Biochemist: The target is a DUF7668 domain-containing protein from Alphaproteobacteria, possibly just one domain of it: MSLISLAKDDTEHRVPEPWRTKFRQIAEAFAAGDFQLNDHSIEGLAPIDLASADFFRDSSRAYGDDLASLDDATWERSVYCWIDGHWEFLVDLTTEHEPVSDLALHARLEERTGLLILDSVHVP

The starting design is a 68-residue minibinder: MSFEERFLRLLLEYAEEEGMSDRLFDLYWRRFLREFARRGPDWAARYIRKFEGHMDARREFLRERREQ

What does the site look like?

Structural biologist: The target's strands present nonpolar Val79, Cys81, Ile83 and Leu90, and its helices add Phe55 and Tyr63. Charges include Arg77, Asp49, Asp92, Asp102 and Asp119, and the chain ends in Val123 and Pro124. All structures and binding changes here are computed, with no confirmation by measurement. Each design alters the best binder so far, the template.

Biochemist: If Glu35 to Gly and Arg58 to Phe go into the binder, is the complex more or less stable?

Structural biologist: Glu35 forms a salt bridge with target Arg77, while Arg58 pairs with target Asp119 and lies against Phe55. The prediction is less stable. Phe58 keeps the Phe55 contact, but both bridges disappear, which probably explains the loss.

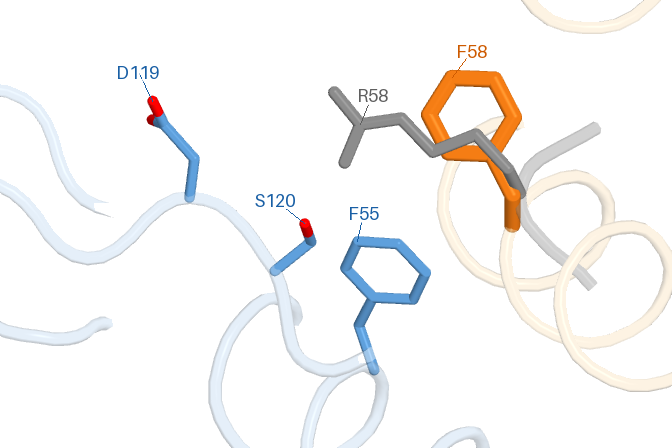
Arg58 to Phe near target Phe55, Asp119 and Ser120, with the old side chain gray, the new one orange and target residues blue. Here and below, any dashes link polar atoms that lie close in one sampled model; the text counts only contacts that most of the models share.

Biochemist: Does replacing those same bridging residues, Glu35 to Ser and Arg58 to Tyr, gain or lose affinity?

Structural biologist: It loses predicted affinity. Ser35 hydrogen-bonds to target Arg77 and Tyr58 rests on target Phe55, but these neutral contacts seem not to replace the charge pairs.

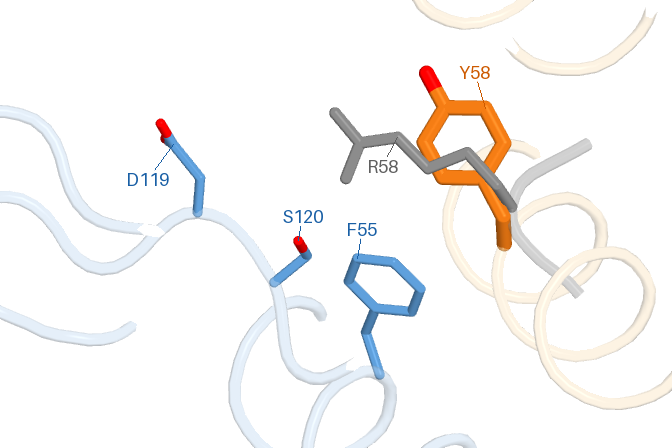
Arg58 to Tyr near target Phe55, Asp119 and Ser120.

Biochemist: Does Glu35 to Asp with Arg65 to Ala compromise binding?

Structural biologist: Glu35 pairs with target Arg77; Arg65 bridges to target Asp49 and hydrogen-bonds to Ser52. Yes, predicted binding suffers badly. Asp35 keeps its bridge with less packing, while Ala65 has no lasting contact. Either loss could matter.

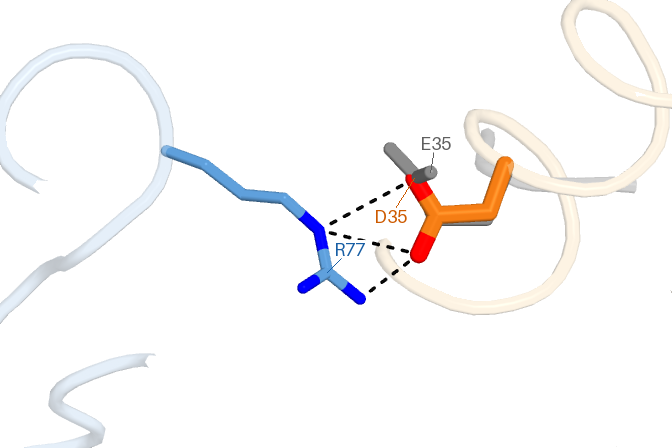
Glu35 to Asp beside target Arg77.

Biochemist: How do you rate Tyr28 to Glu with Phe61 to Leu for affinity?

Structural biologist: Tyr28 lies against target Leu90, His122 and Pro124, hydrogen-bonding to His106 and His122. Phe61 covers target Ala51, Ser52 and Phe55. Strongly negative, by prediction. Glu28 retains only the His106 bond, and Leu61 loses Ser52. Putting a charge where a ring meets nonpolar surface is probably costly.

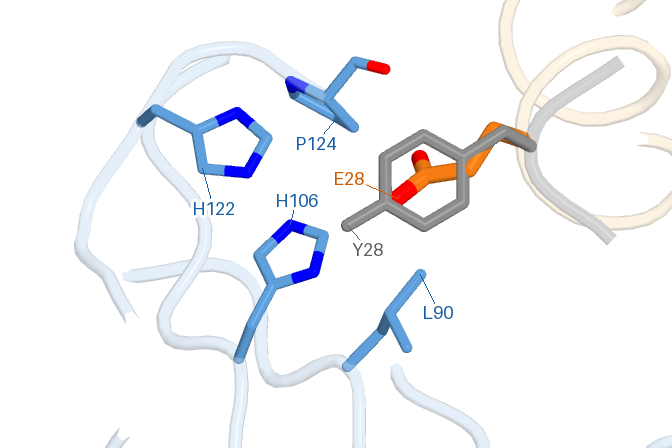
Tyr28 to Glu among target Leu90, His106, His122 and Pro124.

Biochemist: Would Arg23 to Asn and Leu24 to Met make the complex more or less stable?

Structural biologist: Arg23 touches target Asp10 and Ile83 and bonds to the Trp82 backbone; Leu24 touches target Ile83 and Glu88. More stable, as modelled, so this becomes the template. Asn23 keeps only Ile83, while Met24 adds target His106, although binder Tyr28 loses its bond there. Methionine's longer, flexible chain may fit this surface better.

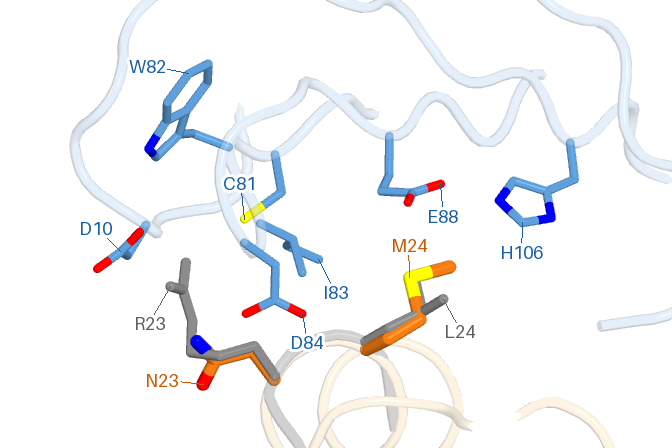
Arg23 to Asn and Leu24 to Met near target Asp10, Trp82, Ile83, Glu88 and His106.

Biochemist: Does Arg31 to Leu with Arg38 to His gain or lose affinity?

Structural biologist: Arg31 bridges to target Asp92 and touches Pro124, and both arginines sit near target Arg77. The design is expected to lose affinity. Leu31 only grazes target Leu90, and His38 has no steady partner. Easing repulsion from Arg77 apparently cannot repay the lost bridge.

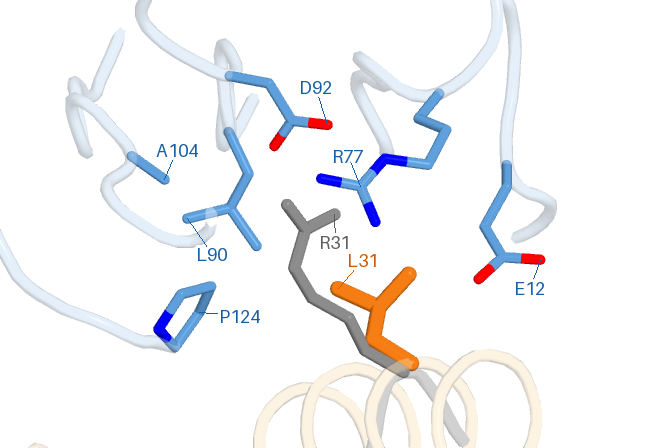
Arg31 to Leu near target Arg77, Leu90, Asp92 and Pro124.

Biochemist: Do Met24 to Ala and Arg31 to Ser compromise binding?

Structural biologist: Met24 contacts target Ile83, Glu88 and His106, and Arg31 holds target Asp92. Yes, severely in the prediction. The binder cannot be placed reliably, so I can only infer that both replacements are too short to keep those contacts.

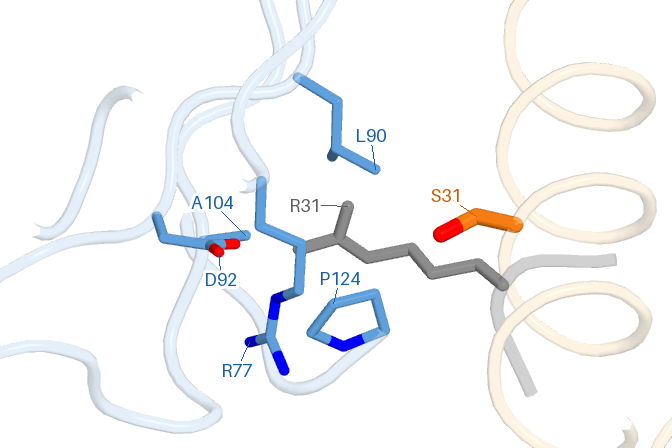
Arg31 to Ser near target Arg77, Leu90, Asp92 and Pro124.

Biochemist: Is Asn23 to Val with Arg58 to His positive, negative or null?

Structural biologist: Asn23 touches target Ile83; Arg58 engages target Phe55 and Asp119. Most likely null for predicted affinity, so the template stays. Val23 meets target Cys81, and His58 keeps Phe55 without Asp119. That bridge may be dispensable, unless the valine compensates.

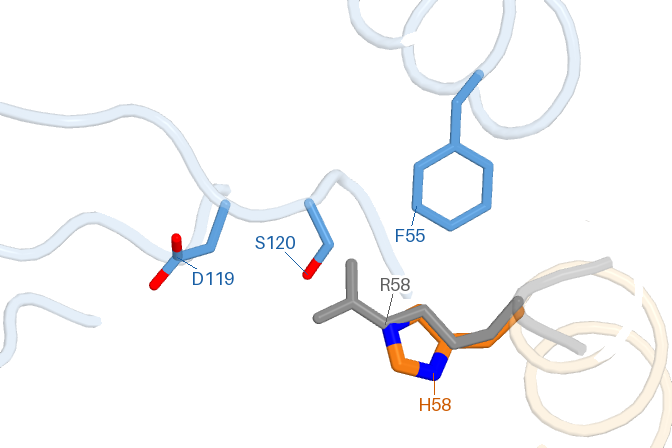
Arg58 to His near target Phe55, Asp119 and Ser120.

Biochemist: With Arg31 to Ile and Glu35 to Phe, is the complex more or less stable?

Structural biologist: The originals pair with target Asp92 and Arg77, respectively. It is computed to be far less stable, with no trustworthy arrangement of the partners. Nonpolar replacements presumably leave both target charges unsatisfied.

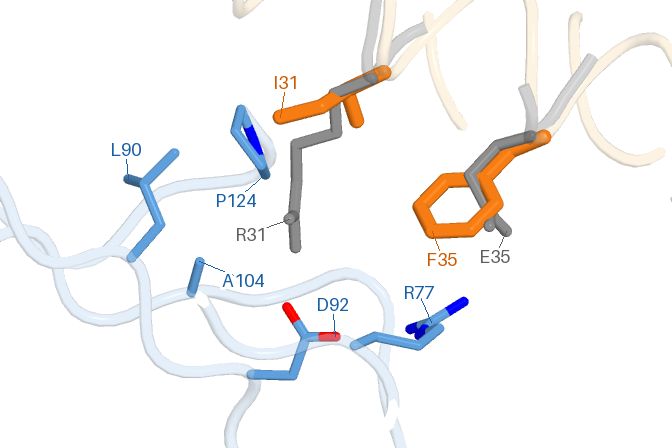
Arg31 to Ile and Glu35 to Phe near target Arg77, Leu90 and Asp92.

Biochemist: Does Arg31 to Asn with Arg39 to Tyr gain or lose affinity?

Structural biologist: Arg31 bridges to target Asp92, and Arg39 to target Asp102. Predicted affinity drops sharply. The binder's position is uncertain, but polar groups without positive charge may be inadequate for these aspartates.

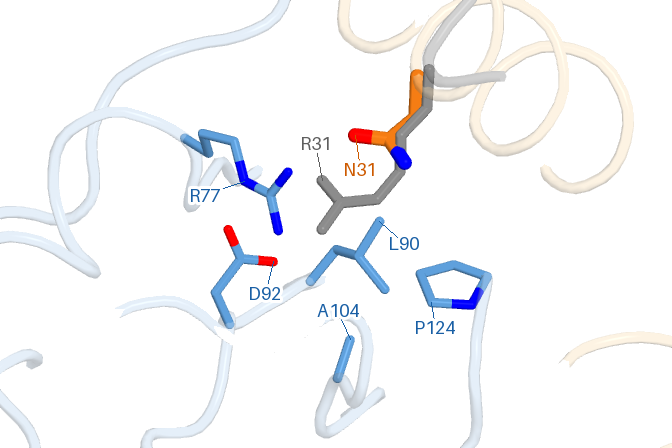
Arg31 to Asn near target Arg77, Leu90, Asp92 and Pro124.

Biochemist: Do Phe7 to Tyr and Lys50 to Tyr compromise binding?

Structural biologist: Phe7 just brushes target Pro124, and Lys50 lies along target Tyr63 and Val123. No, they are a predicted improvement, and both enter the template. Tyr7 settles against Pro124 and hydrogen-bonds to its backbone. Tyr50 keeps the lysine's contacts and adds a bond to the Tyr63 backbone. Each combines packing with a polar anchor, a plausible benefit, though their shares are unresolved.

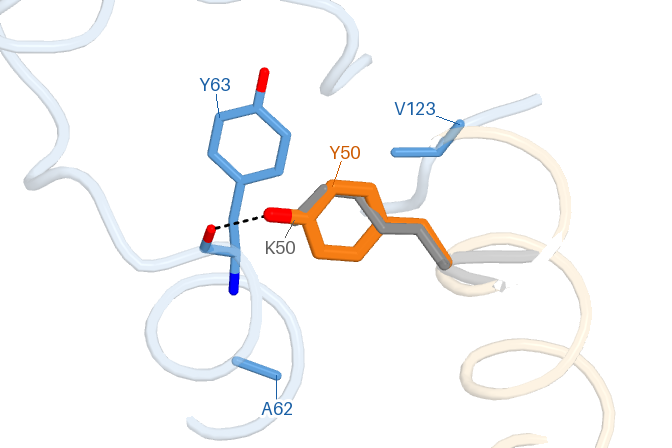
Lys50 to Tyr near target Ala62, Tyr63 and Val123.

Biochemist: How do you rate Arg31 to Pro with Phe51 to Val?

Structural biologist: Both originals touch target Pro124, and Arg31 supplies the Asp92 bridge. Strongly negative for computed affinity. No dependable complex emerges. Besides removing the charge, proline probably disturbs the binder's second helix, and valine offers less surface than a ring.

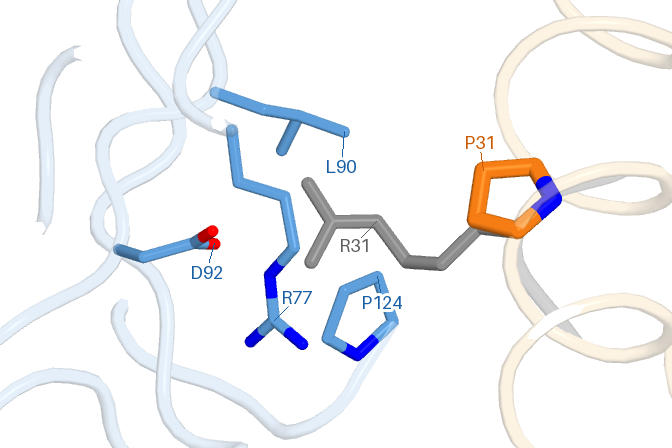
Arg31 to Pro, overlaid on the template's pose, near target Arg77, Leu90, Asp92 and Pro124.

Biochemist: Would Tyr47 to Gln and Tyr50 to Lys leave the complex more or less stable?

Structural biologist: Tyr47 contacts target Asp102, Val123 and Pro124, bonding to the proline's backbone; Tyr50 bonds to the backbone of target Tyr63. About equally stable in the prediction, so the template is unchanged. Gln47 still touches Asp102 and Val123, and Lys50 touches Tyr63 and Val123. Both backbone bonds vanish, as does binder Tyr7's, so the contacts don't explain the tie.

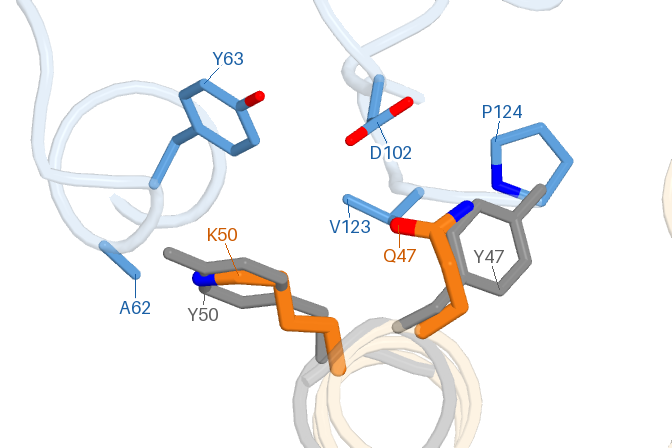
Tyr47 to Gln and Tyr50 to Lys near target Tyr63, Asp102, Val123 and Pro124.

Biochemist: Does Asn23 to Lys with Leu27 to Ile gain or lose affinity?

Structural biologist: Asn23 now only skims target Asp10, Trp82 and Ile83, while Leu27 meets target Glu12, Val79 and Leu90. It gains predicted affinity, and both substitutions carry forward. Lys23 extends along target Asp10, Cys81 and Ile83, and Ile27 trades Leu90 for Cys81. Binder Met24 also reaches Cys81, so better coverage of that patch may be the reason.

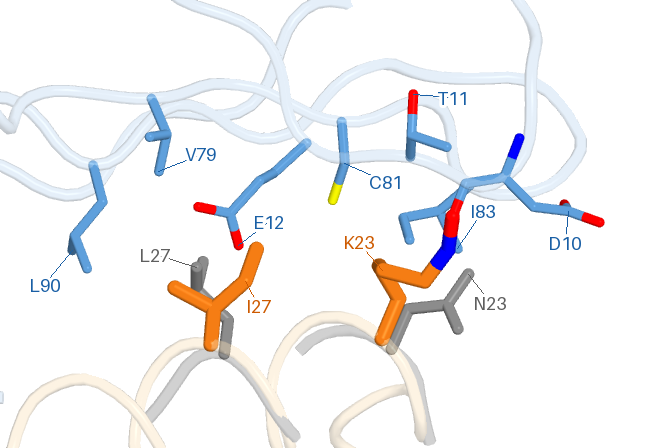
Asn23 to Lys and Leu27 to Ile near target Asp10, Glu12, Val79, Cys81, Ile83 and Leu90.

Biochemist: Do Ile27 to Leu and Phe61 to Met compromise binding?

Structural biologist: Ile27 touches target Glu12, Val79 and Cys81; Phe61 covers target Ala51, Ser52 and Phe55. Yes, modelled binding weakens. Leu27 keeps only Glu12, and Met61 loses Ser52. Both are still nonpolar, suggesting that shape matters at one or both positions.

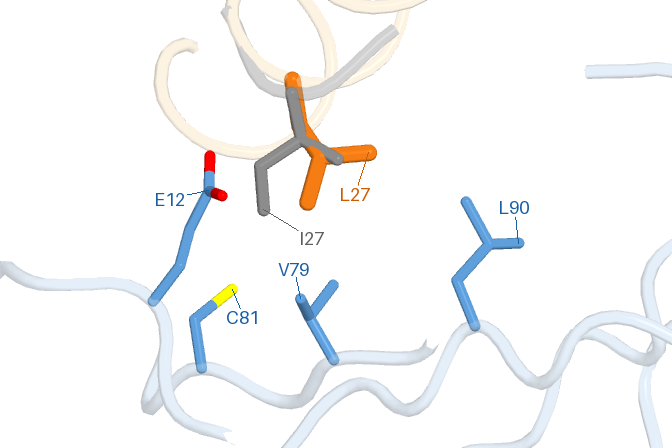
Ile27 to Leu near target Glu12, Val79, Cys81 and Leu90.

Biochemist: Is Tyr7 to Trp with Arg65 to Lys positive, negative or null?

Structural biologist: Tyr7 bonds to the backbone of target Pro124, and Arg65 engages target Asp49 and Ser52. Most likely negative for predicted affinity. Trp7 keeps the packing and Lys65 the salt bridge, but each loses a hydrogen bond, probably for want of the hydroxyl and the guanidinium group.

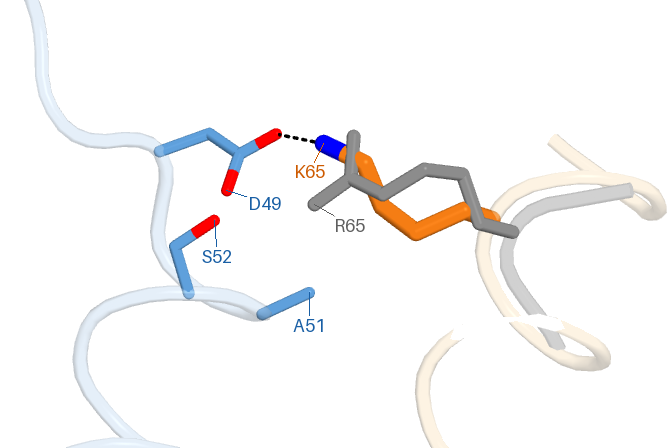
Arg65 to Lys near target Asp49, Ala51 and Ser52.

Biochemist: If Ser21 to Val and Glu35 to Tyr go in, is the complex more or less stable?

Structural biologist: Ser21, in a loop, touches target Ile83, and Glu35 pairs with target Arg77. Much less stable, as computed. Val21 retains Ile83, and Tyr35 leans on Arg77 and hydrogen-bonds to it. The lost charge pair may be responsible, along with binder Met24 and Ile27 losing target Cys81.

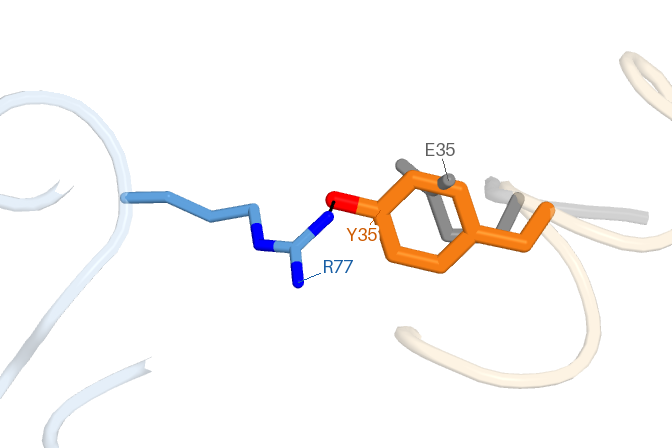
Glu35 to Tyr beside target Arg77.

Biochemist: Does Tyr28 to Leu with Arg31 to Tyr gain or lose affinity?

Structural biologist: Tyr28 touches target Leu90 and Pro124 and bonds to His122; Arg31 lies against target Arg77 and bridges to Asp92. A large loss is predicted. Leu28 keeps only Pro124. Tyr31 meets target Arg77 and Pro124 and bonds to Asp102, apparently a poor exchange for the Asp92 and His122 interactions.

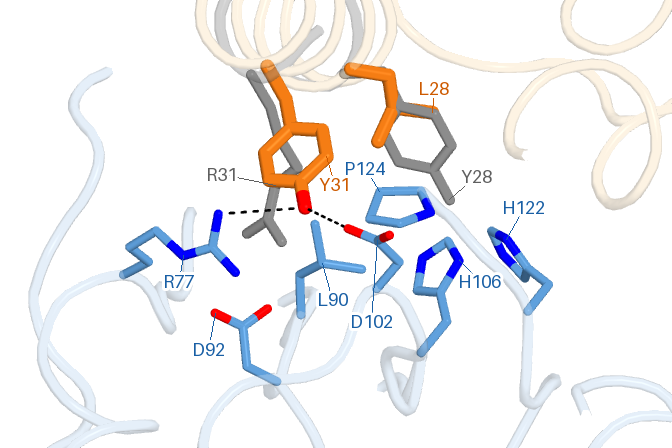
Tyr28 to Leu and Arg31 to Tyr near target Arg77, Asp92, Asp102, His122 and Pro124.

Biochemist: Do Tyr28 to Leu and Tyr47 to Asn compromise binding?

Structural biologist: Both tyrosines touch target Pro124, with Tyr47 bonding to its backbone and Tyr28 to target His122. Yes, predicted binding falls steeply. Leu28 keeps target Leu90 and Pro124, Asn47 keeps only target Val123, and both bonds go. Since an earlier design tolerates Gln47, I suspect position 28, though nothing isolates it.

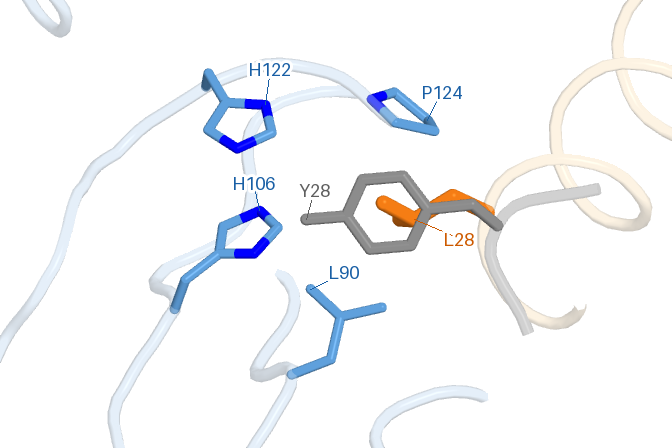
Tyr28 to Leu among target Leu90, His106, His122 and Pro124.

Biochemist: Which design is best overall?

Structural biologist: The one carrying Phe7 to Tyr, Arg23 to Lys, Leu24 to Met, Leu27 to Ile and Lys50 to Tyr. It has a confidently modelled interface and is predicted to bind far better than the start: MSFEERYLRLLLEYAEEEGMSDKMFDIYWRRFLREFARRGPDWAARYIRYFEGHMDARREFLRERREQ

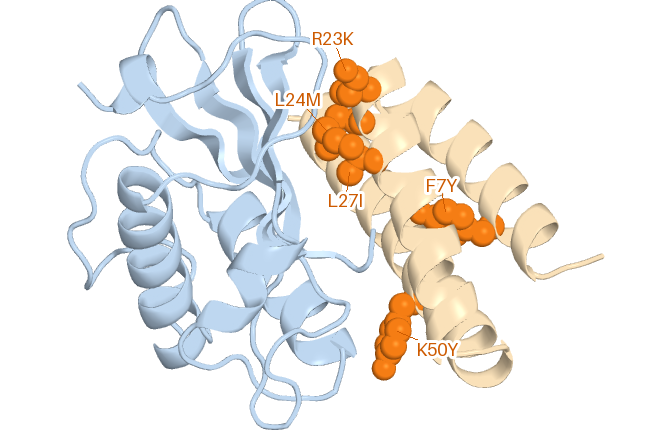
The whole complex, with the target pale blue, the binder pale orange and side chains that differ from the start as orange spheres.

Biochemist: So what does this target want from a binder?

Structural biologist: The substitutions come in pairs, so individual roles are inferred. On the binder's second helix, the predictions favor Arg31 facing target Asp92, Glu35 facing target Arg77, and Tyr28 offering its ring to target Leu90 and Pro124 and its hydroxyl to His122. Every design replacing one of those three fares worse.

Nearby, they favor long Lys23 and Met24 with branched Ile27 over target Cys81. Elsewhere they favor tyrosines at 7 and 50 that reach the target's backbone, Phe61 against target Phe55, and Arg65 engaging target Asp49 and Ser52. Binder positions 23, 47, 50 and 58 show some latitude. They argue against neutralizing the central salt bridges, shortening the side chains that form them, putting proline in that helix, or trading the rings at 28 and 61 for nonaromatic side chains.